The starting design is an antibody Fv modelled against a bacterial HicA family toxin from a type II toxin-antitoxin system. All structures and binding effects here are computed rather than measured.

Target sequence: MPKFPVDAPKQRVIKSLEILGFRVIREREHISMERENPDGTKTPLTMPNHSKIKASTLRTICTQAGISRDDFLNAYEKT

Starting design: VH: QVQLVQSGAEVRKPGASVKVSCKASGDTFKLYANSWVRQAPGQGLEWMGSIITAFDDTAYAQKFQGRVTITADESTSTAYMELSSLRSEDTAIYYCARSVIYLQSLHSWGKGTLVTVSS VL: DIQMTQSPSTLSASIGDRVTITCRASEGIKYFLAWYQQKPGKAPKLLIYKASTLQSGAPSRFSGSGSGTDFTLTISSLQPDDFATYYCQQYYSDLYTFGGGTKLEIK

Predicted starting complex, target first:
Amino acid sequence: MPKFPVDAPKQRVIKSLEILGFRVIREREHISMERENPDGTKTPLTMPNHSKIKASTLRTICTQAGISRDDFLNAYEKT
Amino acid sequence: QVQLVQSGAEVRKPGASVKVSCKASGDTFKLYANSWVRQAPGQGLEWMGSIITAFDDTAYAQKFQGRVTITADESTSTAYMELSSLRSEDTAIYYCARSVIYLQSLHSWGKGTLVTVSS
Amino acid sequence: DIQMTQSPSTLSASIGDRVTITCRASEGIKYFLAWYQQKPGKAPKLLIYKASTLQSGAPSRFSGSGSGTDFTLTISSLQPDDFATYYCQQYYSDLYTFGGGTKLEIK
Repeated sequence: MPKFPVDAPKQRVIKSLEILGFRVIREREHISMERENPDGTKTPLTMPNHSKIKASTLRTICTQAGISRDDFLNAYEKT
Repeated sequence: QVQLVQSGAEVRKPGASVKVSCKASGDTFKLYANSWVRQAPGQGLEWMGSIITAFDDTAYAQKFQGRVTITADESTSTAYMELSSLRSEDTAIYYCARSVIYLQSLHSWGKGTLVTVSS
Repeated sequence: DIQMTQSPSTLSASIGDRVTITCRASEGIKYFLAWYQQKPGKAPKLLIYKASTLQSGAPSRFSGSGSGTDFTLTISSLQPDDFATYYCQQYYSDLYTFGGGTKLEIK
């Protein structure tokens, strides 16, 4: 089973989430992102504004946004 | 609906410390932030700090920096707030409140813990 | 810190009135604004988040509007249950701040 990266660069994580349809809404102590779904609803997520993002944090990001591990890792590979 | 159960009222002398607990009646602690908000008698709401255990993040209001410590125990679904070097103006009701980490508004509140600081 | 200025501090109104409470942020906070209702002896209760989204279970007579720096809470037809103190709160920064509160009293 492929694993989340251990210390993912913040900008690579943001770009991966942008590939999945999210856009940055707020970038302060935390980064808030949002995706507009086809049915008009919006899916929010929040991540820490750290230079490196831990694997456990990536799991939390995916859980809060309903992103599968495979979809995230697929996007991550494209960055 | 999550219930937040806070520890009982406390009386302290000036210079002492107090530690208030807040237990959540659910077991999914990782998707929530735990915040502490106080309210002195007849006064407004004052945010003290928050912890997000999933991100290993703690934030404190500048006014309380150096006097407040906020911690959490995921195994017991309990958050703690400790305030040191107490003064009479620290007499207040101390609320714990909870937000979903991606929504951040304080959607659930404990009933409050009265802390009285008097000589 | 982002300062939240709330007005009026006290408001007297009659049942059935349309009530408006305002909140101003010292800098732009986009839509990261919540409104809370607090009754005497009780904890605050979330009423509105994202400036205009009504919390589940809150009465539809409550609405919120605004973005950036200027925000409004409106009660379209005041009911007896609405006499309380109302607080705005910004969460654009993780250093949350509340407005000073508006006490809504029966005339």

Numbering is sequential along each chain, and residues without a chain label belong to the target. In CDR-H2, heavy-chain F55 rests against H30, T46, M47, P48, T57 and T60, beside heavy-chain D56, which forms a salt bridge with K54. CDR-H3 lies along P44 to T46 and the helix residue Q64, while the light chain covers I25, R26, R28 and E29. Each mutant is compared with the baseline, the best design up to that point.

Introducing light-chain Y91->V gives a large decline in predicted binding. The tyrosine hydrogen-bonds to R26 through its backbone, and the mutant cannot be placed reliably on the target. The ring may support CDR-L3 in a way that a short, branched valine cannot.

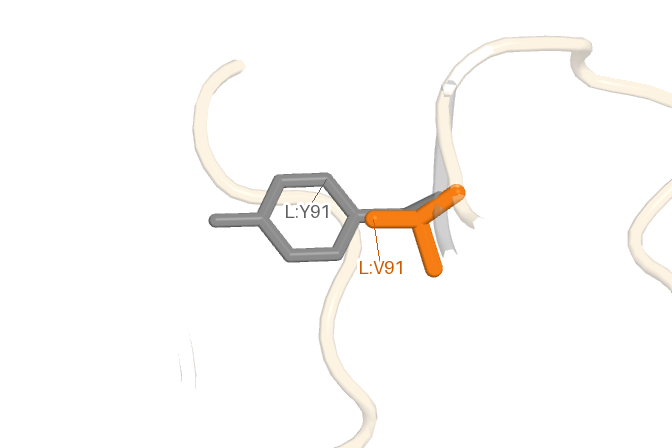
Light-chain Y91->V, with the old side chain gray and the new one orange; target residues, blue in the close-ups, are too distant to appear here. Throughout, dashed lines are the polar contacts of just the one model drawn; the text goes by what most predictions agree on, which may be fewer bonds.

Heavy-chain Y102->N is predicted to enhance affinity. Asparagine keeps the tyrosine's contacts with P44, L45 and Q64, adds hydrogen bonds to the backbones of P44 and Q64, and bonds to T46 through its own backbone. A compact amide appears to suit these exposed backbone groups. Elsewhere, light-chain K50 gains a salt bridge with E34 and light-chain D94 loses one with R26. This mutant becomes the baseline.

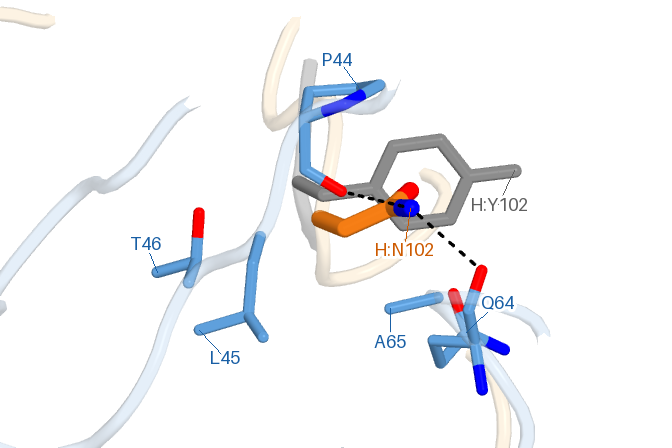
Heavy-chain Y102->N with target P44, L45, T46, Q64 and A65.

Under heavy-chain L31->I, modelled affinity moves downward. Isoleucine still touches Q64 but lacks the leucine's backbone hydrogen bond to it, and heavy-chain N102 loses its bond to T46. Branching next to the backbone may shift CDR-H1, and leucine stays.

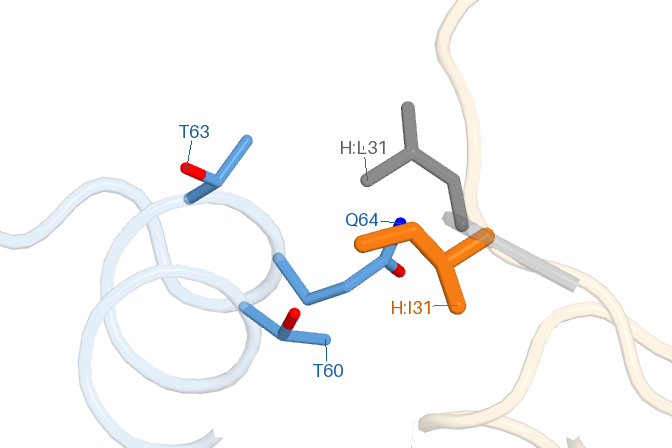
Heavy-chain L31->I with target T60, T63 and Q64.

Heavy-chain F55->I is expected to weaken the complex greatly. The phenylalanine sits among H30, T46, M47, P48 and T57, and with isoleucine the model finds no dependable binding mode. Hydrophobicity alone seems insufficient where a broad, flat ring spans the site.

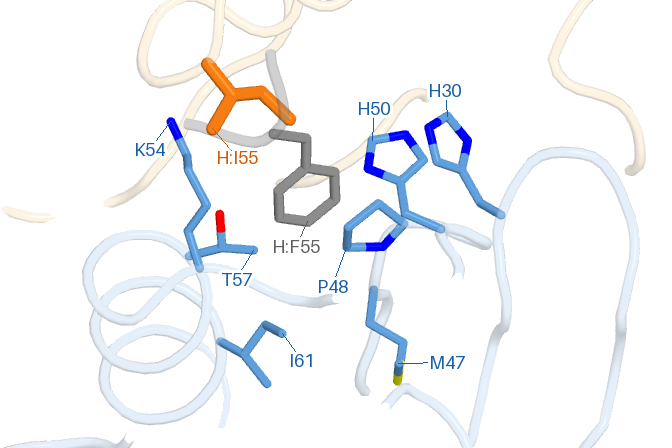
Heavy-chain F55->I laid onto the earlier pose, with target H30, M47, P48, H50, K54, T57 and I61.

The model suggests that light-chain Y91->F leaves affinity about where it was. The backbone hydrogen bond to R26 persists. Together with the valine result, this implies that the ring matters more than the hydroxyl in this setting. The baseline keeps tyrosine.

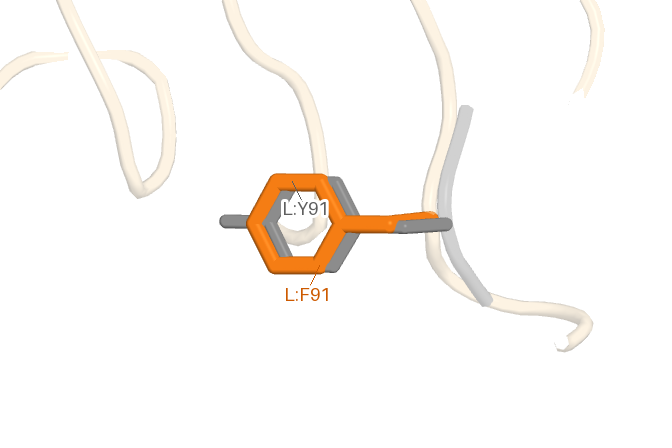
Light-chain Y91->F, with no target residue near enough to draw.

The predicted effect of heavy-chain L31->D with heavy-chain I52->L is a reduction in binding. Aspartate gives up the backbone hydrogen bond to Q64 and only grazes that residue, while heavy-chain position 52 has marginal contact with H30 either way. The loss at Q64 echoes the isoleucine mutant, but the two changes cannot be separated. Neither is kept.

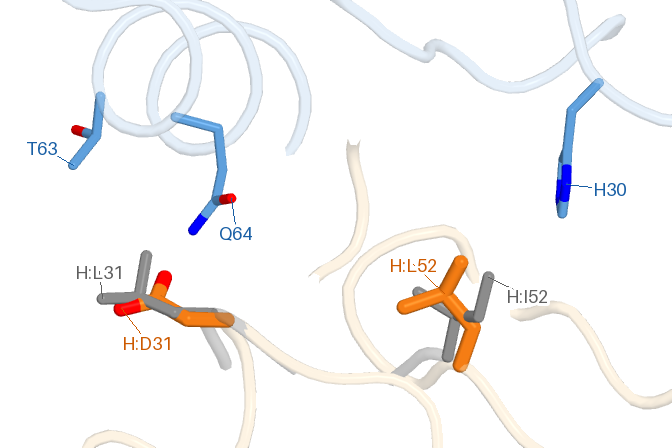
Heavy-chain L31->D and I52->L with target H30, T63 and Q64.

Introducing light-chain Y31->H lowers predicted binding. Tyrosine lies against I25, which histidine scarcely reaches. The salt bridge from light-chain K50 to E34 also goes, as do the backbone bonds from heavy-chain A54 to T57 and heavy-chain N102 to T46. The cost may therefore lie in a wider disturbance of the interface.

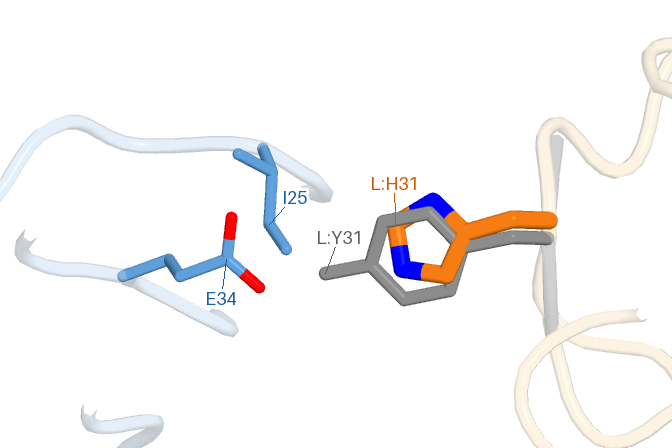
Light-chain Y31->H with target I25 and E34.

Heavy-chain Q104->E combined with light-chain Y91->F is an affinity-enhancing pair in the model. Glutamate turns a hydrogen bond with R26 into a salt bridge and adds hydrogen bonds to S32 and T46, while phenylalanine retains the backbone bond to R26. An acid facing the arginine is a plausible source of the gain, although it is not tested alone. Despite some lost contacts, including that between light-chain K50 and E34, both changes enter the baseline.

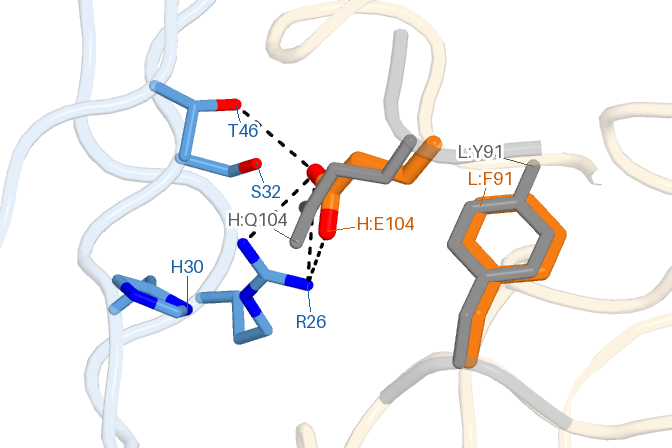
Heavy-chain Q104->E and light-chain Y91->F with target R26, H30, S32 and T46.

Under heavy-chain K30->L, computed affinity falls sharply. The lysine only brushes T60 and leucine makes no lasting contact, so the local contacts do not explain the drop. Hydrogen bonds are lost farther away, from heavy-chain D57 to H50, heavy-chain I101 to T46 and heavy-chain N102 to P44, suggesting an indirect effect on the loops.

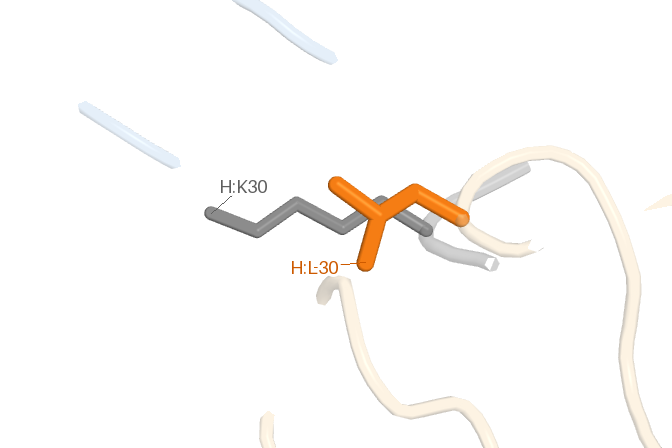
Heavy-chain K30->L, with no target residue in drawing range.

Heavy-chain D57->L is expected to leave the complex far weaker. Aspartate hydrogen-bonds to H30 and H50, whereas leucine offers only a nonpolar contact with P48. The neighbouring heavy-chain F55 also loses touch with H30. These histidines appear to need a polar partner, and aspartate is retained.

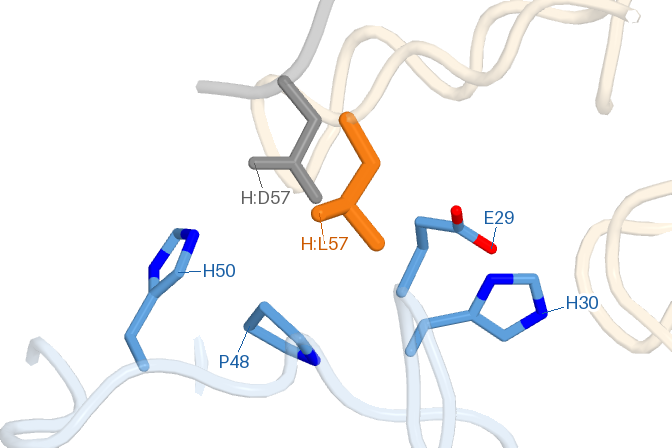
Heavy-chain D57->L with target E29, H30, P48 and H50.

The model suggests that heavy-chain V100->P leaves affinity higher than before. Neither residue contacts the target consistently. Heavy-chain L31 now rests on T63, and heavy-chain E104 fits against T46 while giving up its bond to S32. Proline restricts the backbone and may hold CDR-H3 in a favorable shape. The change is carried forward.

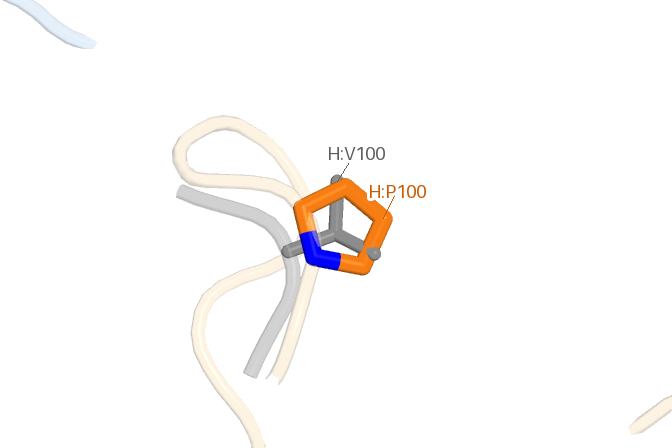
Heavy-chain V100->P, with no target residue close enough to show.

The computed effect of heavy-chain I101->M is a large reduction in binding. Isoleucine lies against T46 and bonds to it through the backbone, but methionine contacts T60 and Q64 instead. Heavy-chain A54 also loses its hold on T57 and T60. The longer, more flexible side chain seems to pull the loop away from its anchor on the strand.

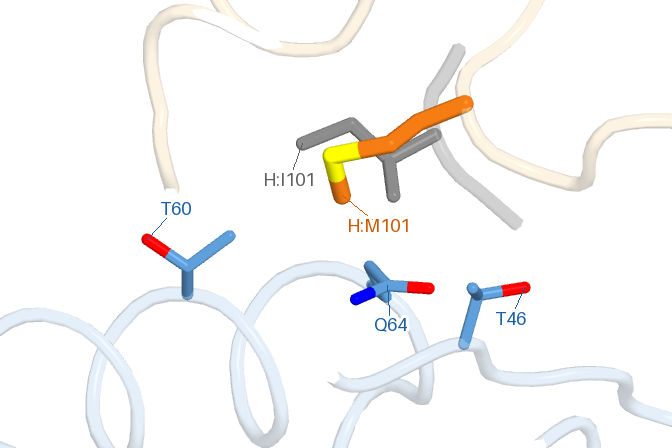
Heavy-chain I101->M with target T46, T60 and Q64.

Introducing heavy-chain N102->Y and E104->Q together brings a steep decline in predicted binding. Tyrosine keeps the surface contacts with P44, L45 and Q64 but none of the asparagine's hydrogen bonds. Glutamine bonds to R26 and H30, forfeiting the salt bridge and the contact with T46. The result supports the polar CDR-H3 pair without showing each residue's share.

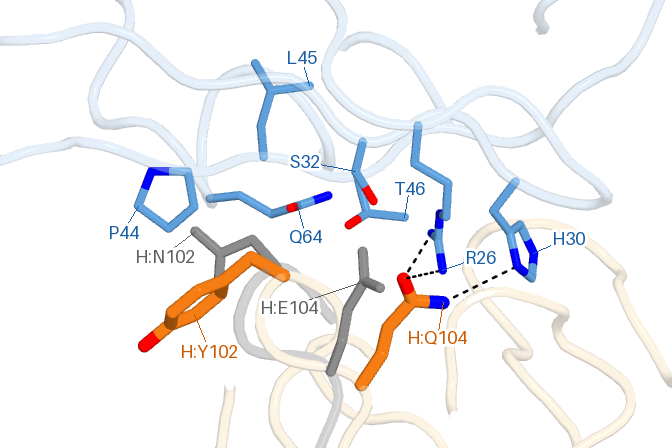
Heavy-chain N102->Y and E104->Q with target R26, H30, S32, P44, L45, T46 and Q64.

Light-chain Y31->S is roughly affinity-neutral in the model. In this baseline the tyrosine touches I25 and hydrogen-bonds to E34, and serine does neither. Those contacts thus appear dispensable, so the earlier histidine penalty probably reflects something other than their absence. Tyrosine remains.

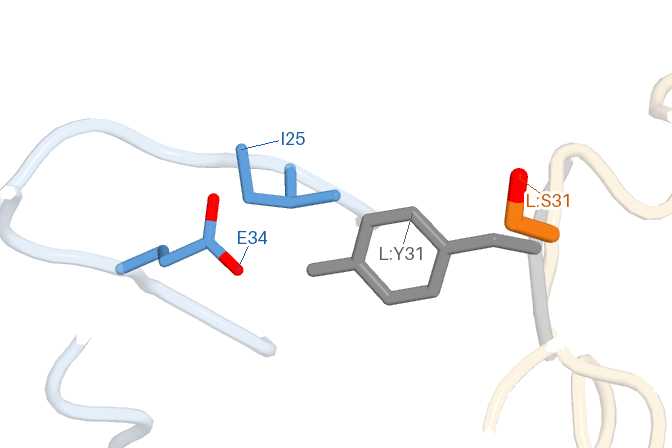
Light-chain Y31->S with target I25 and E34.

Under heavy-chain K30->S, predicted affinity hardly moves. Serine removes a positive charge near R59 and lightly touches T60, while heavy-chain I101 loses its backbone bond to T46. Given the leucine result, the position may prefer a polar residue without needing a charge. The baseline is unchanged.

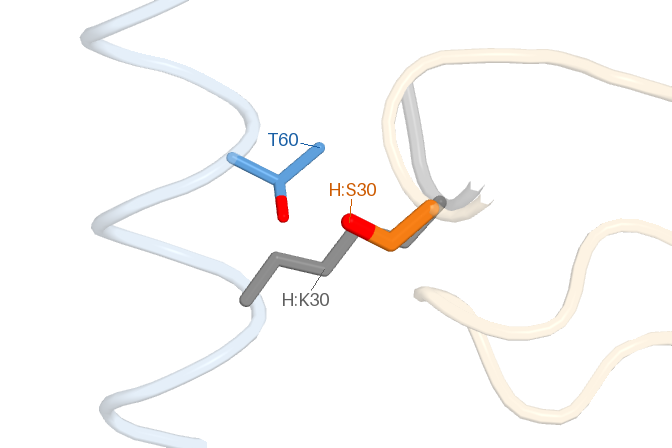
Heavy-chain K30->S with target T60.

Heavy-chain N102->Y with light-chain F91->Y is expected to weaken the complex. The heavy-chain tyrosine again lacks the hydrogen bonds to P44 and Q64, and heavy-chain I101 loses its bond to T46. The light-chain tyrosine keeps the backbone bond to R26. Either change could contribute, and neither is adopted.

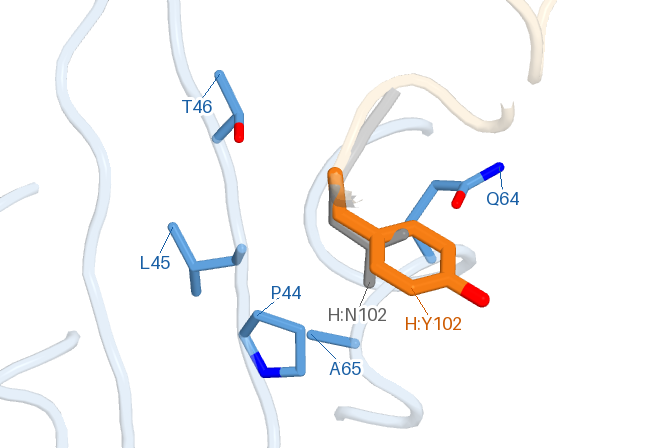
Heavy-chain N102->Y with target P44, L45, T46, Q64 and A65.

The model suggests that light-chain F91->Y alone leaves affinity lower than before. The backbone bond to R26 is intact, but heavy-chain E104 no longer fits closely against T46, and light-chain K50 regains its salt bridge with E34. Since the two rings were equivalent earlier, the hydroxyl may be unfavorable only alongside the altered CDR-H3. Phenylalanine stays.

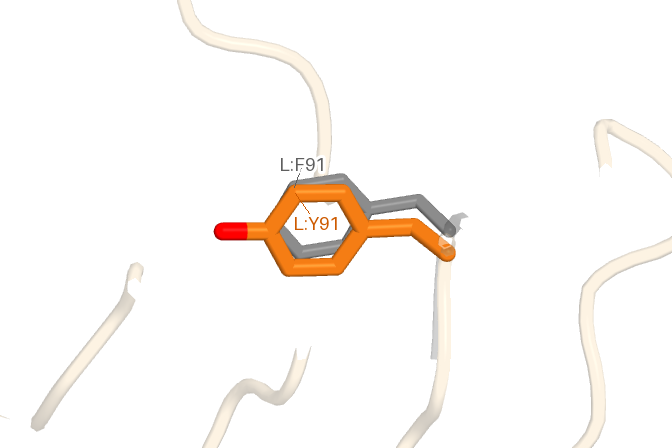
Light-chain F91->Y, with no target residue near enough to appear.

The predicted effect of heavy-chain N102->Q with light-chain Y31->S is about neutral. Glutamine still contacts P44, L45 and Q64 but lacks the asparagine's hydrogen bonds, and serine again gives up I25 and E34. Heavy-chain I101 also loses its bond to T46. The advantage of asparagine over tyrosine may therefore owe as much to size and polarity as to particular bonds. The baseline stands.

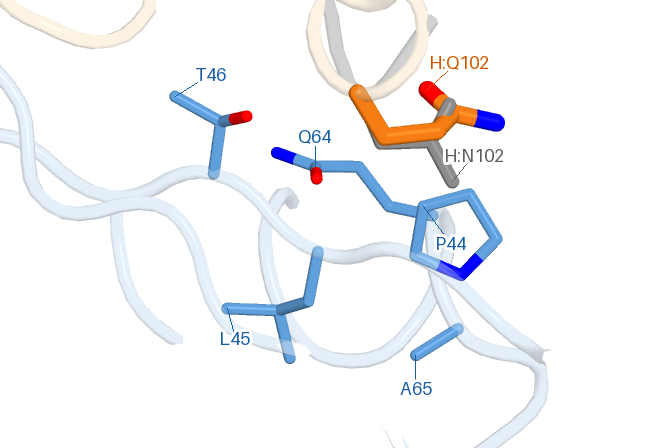
Heavy-chain N102->Q with target P44, L45, T46, Q64 and A65.

The best design carries heavy-chain V100->P, Y102->N and Q104->E with light-chain Y91->F. It is predicted to bind far better than the starting design, and its interface is modelled with confidence.

Final design: VH: QVQLVQSGAEVRKPGASVKVSCKASGDTFKLYANSWVRQAPGQGLEWMGSIITAFDDTAYAQKFQGRVTITADESTSTAYMELSSLRSEDTAIYYCARSPINLESLHSWGKGTLVTVSS VL: DIQMTQSPSTLSASIGDRVTITCRASEGIKYFLAWYQQKPGKAPKLLIYKASTLQSGAPSRFSGSGSGTDFTLTISSLQPDDFATYYCQQFYSDLYTFGGGTKLEIK

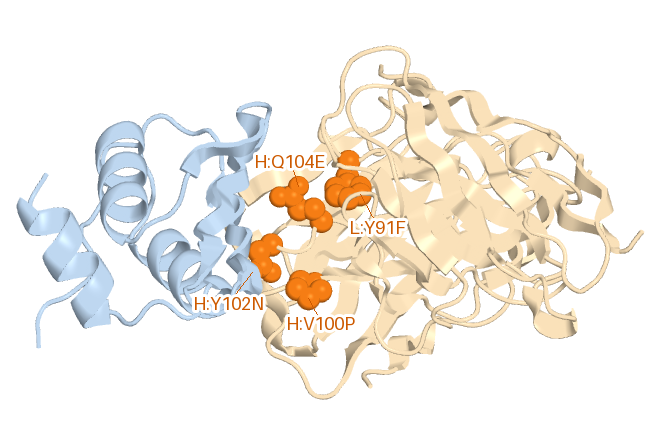
The final complex, with the target pale blue, the binder pale orange and side chains that differ from the start as orange spheres.

For this target, the predictions favor an aromatic ring at heavy-chain 55 against H30, T46, M47, P48 and T57, with aspartate at heavy-chain 57 to hydrogen-bond H30. In CDR-H3 they favor proline at 100, isoleucine at 101 against T46, an amide at 102 between P44 and Q64, and glutamate at 104 facing R26, though the glutamate is only ever changed with a partner. Light-chain 91 calls for a ring, preferably phenylalanine with this CDR-H3. Leucine fares best at heavy-chain 31, while serine is tolerated at heavy-chain 30 and light-chain 31.

The largest predicted penalties come from replacing the rings at heavy-chain 55 or light-chain 91 with branched aliphatic residues, placing leucine at heavy-chain 30 or 57, placing methionine at heavy-chain 101, or reverting heavy-chain 102 and 104 together. Histidine at light-chain 31 is also disfavored. Positions with little or no target contact need care too, since they can move predicted binding in either direction.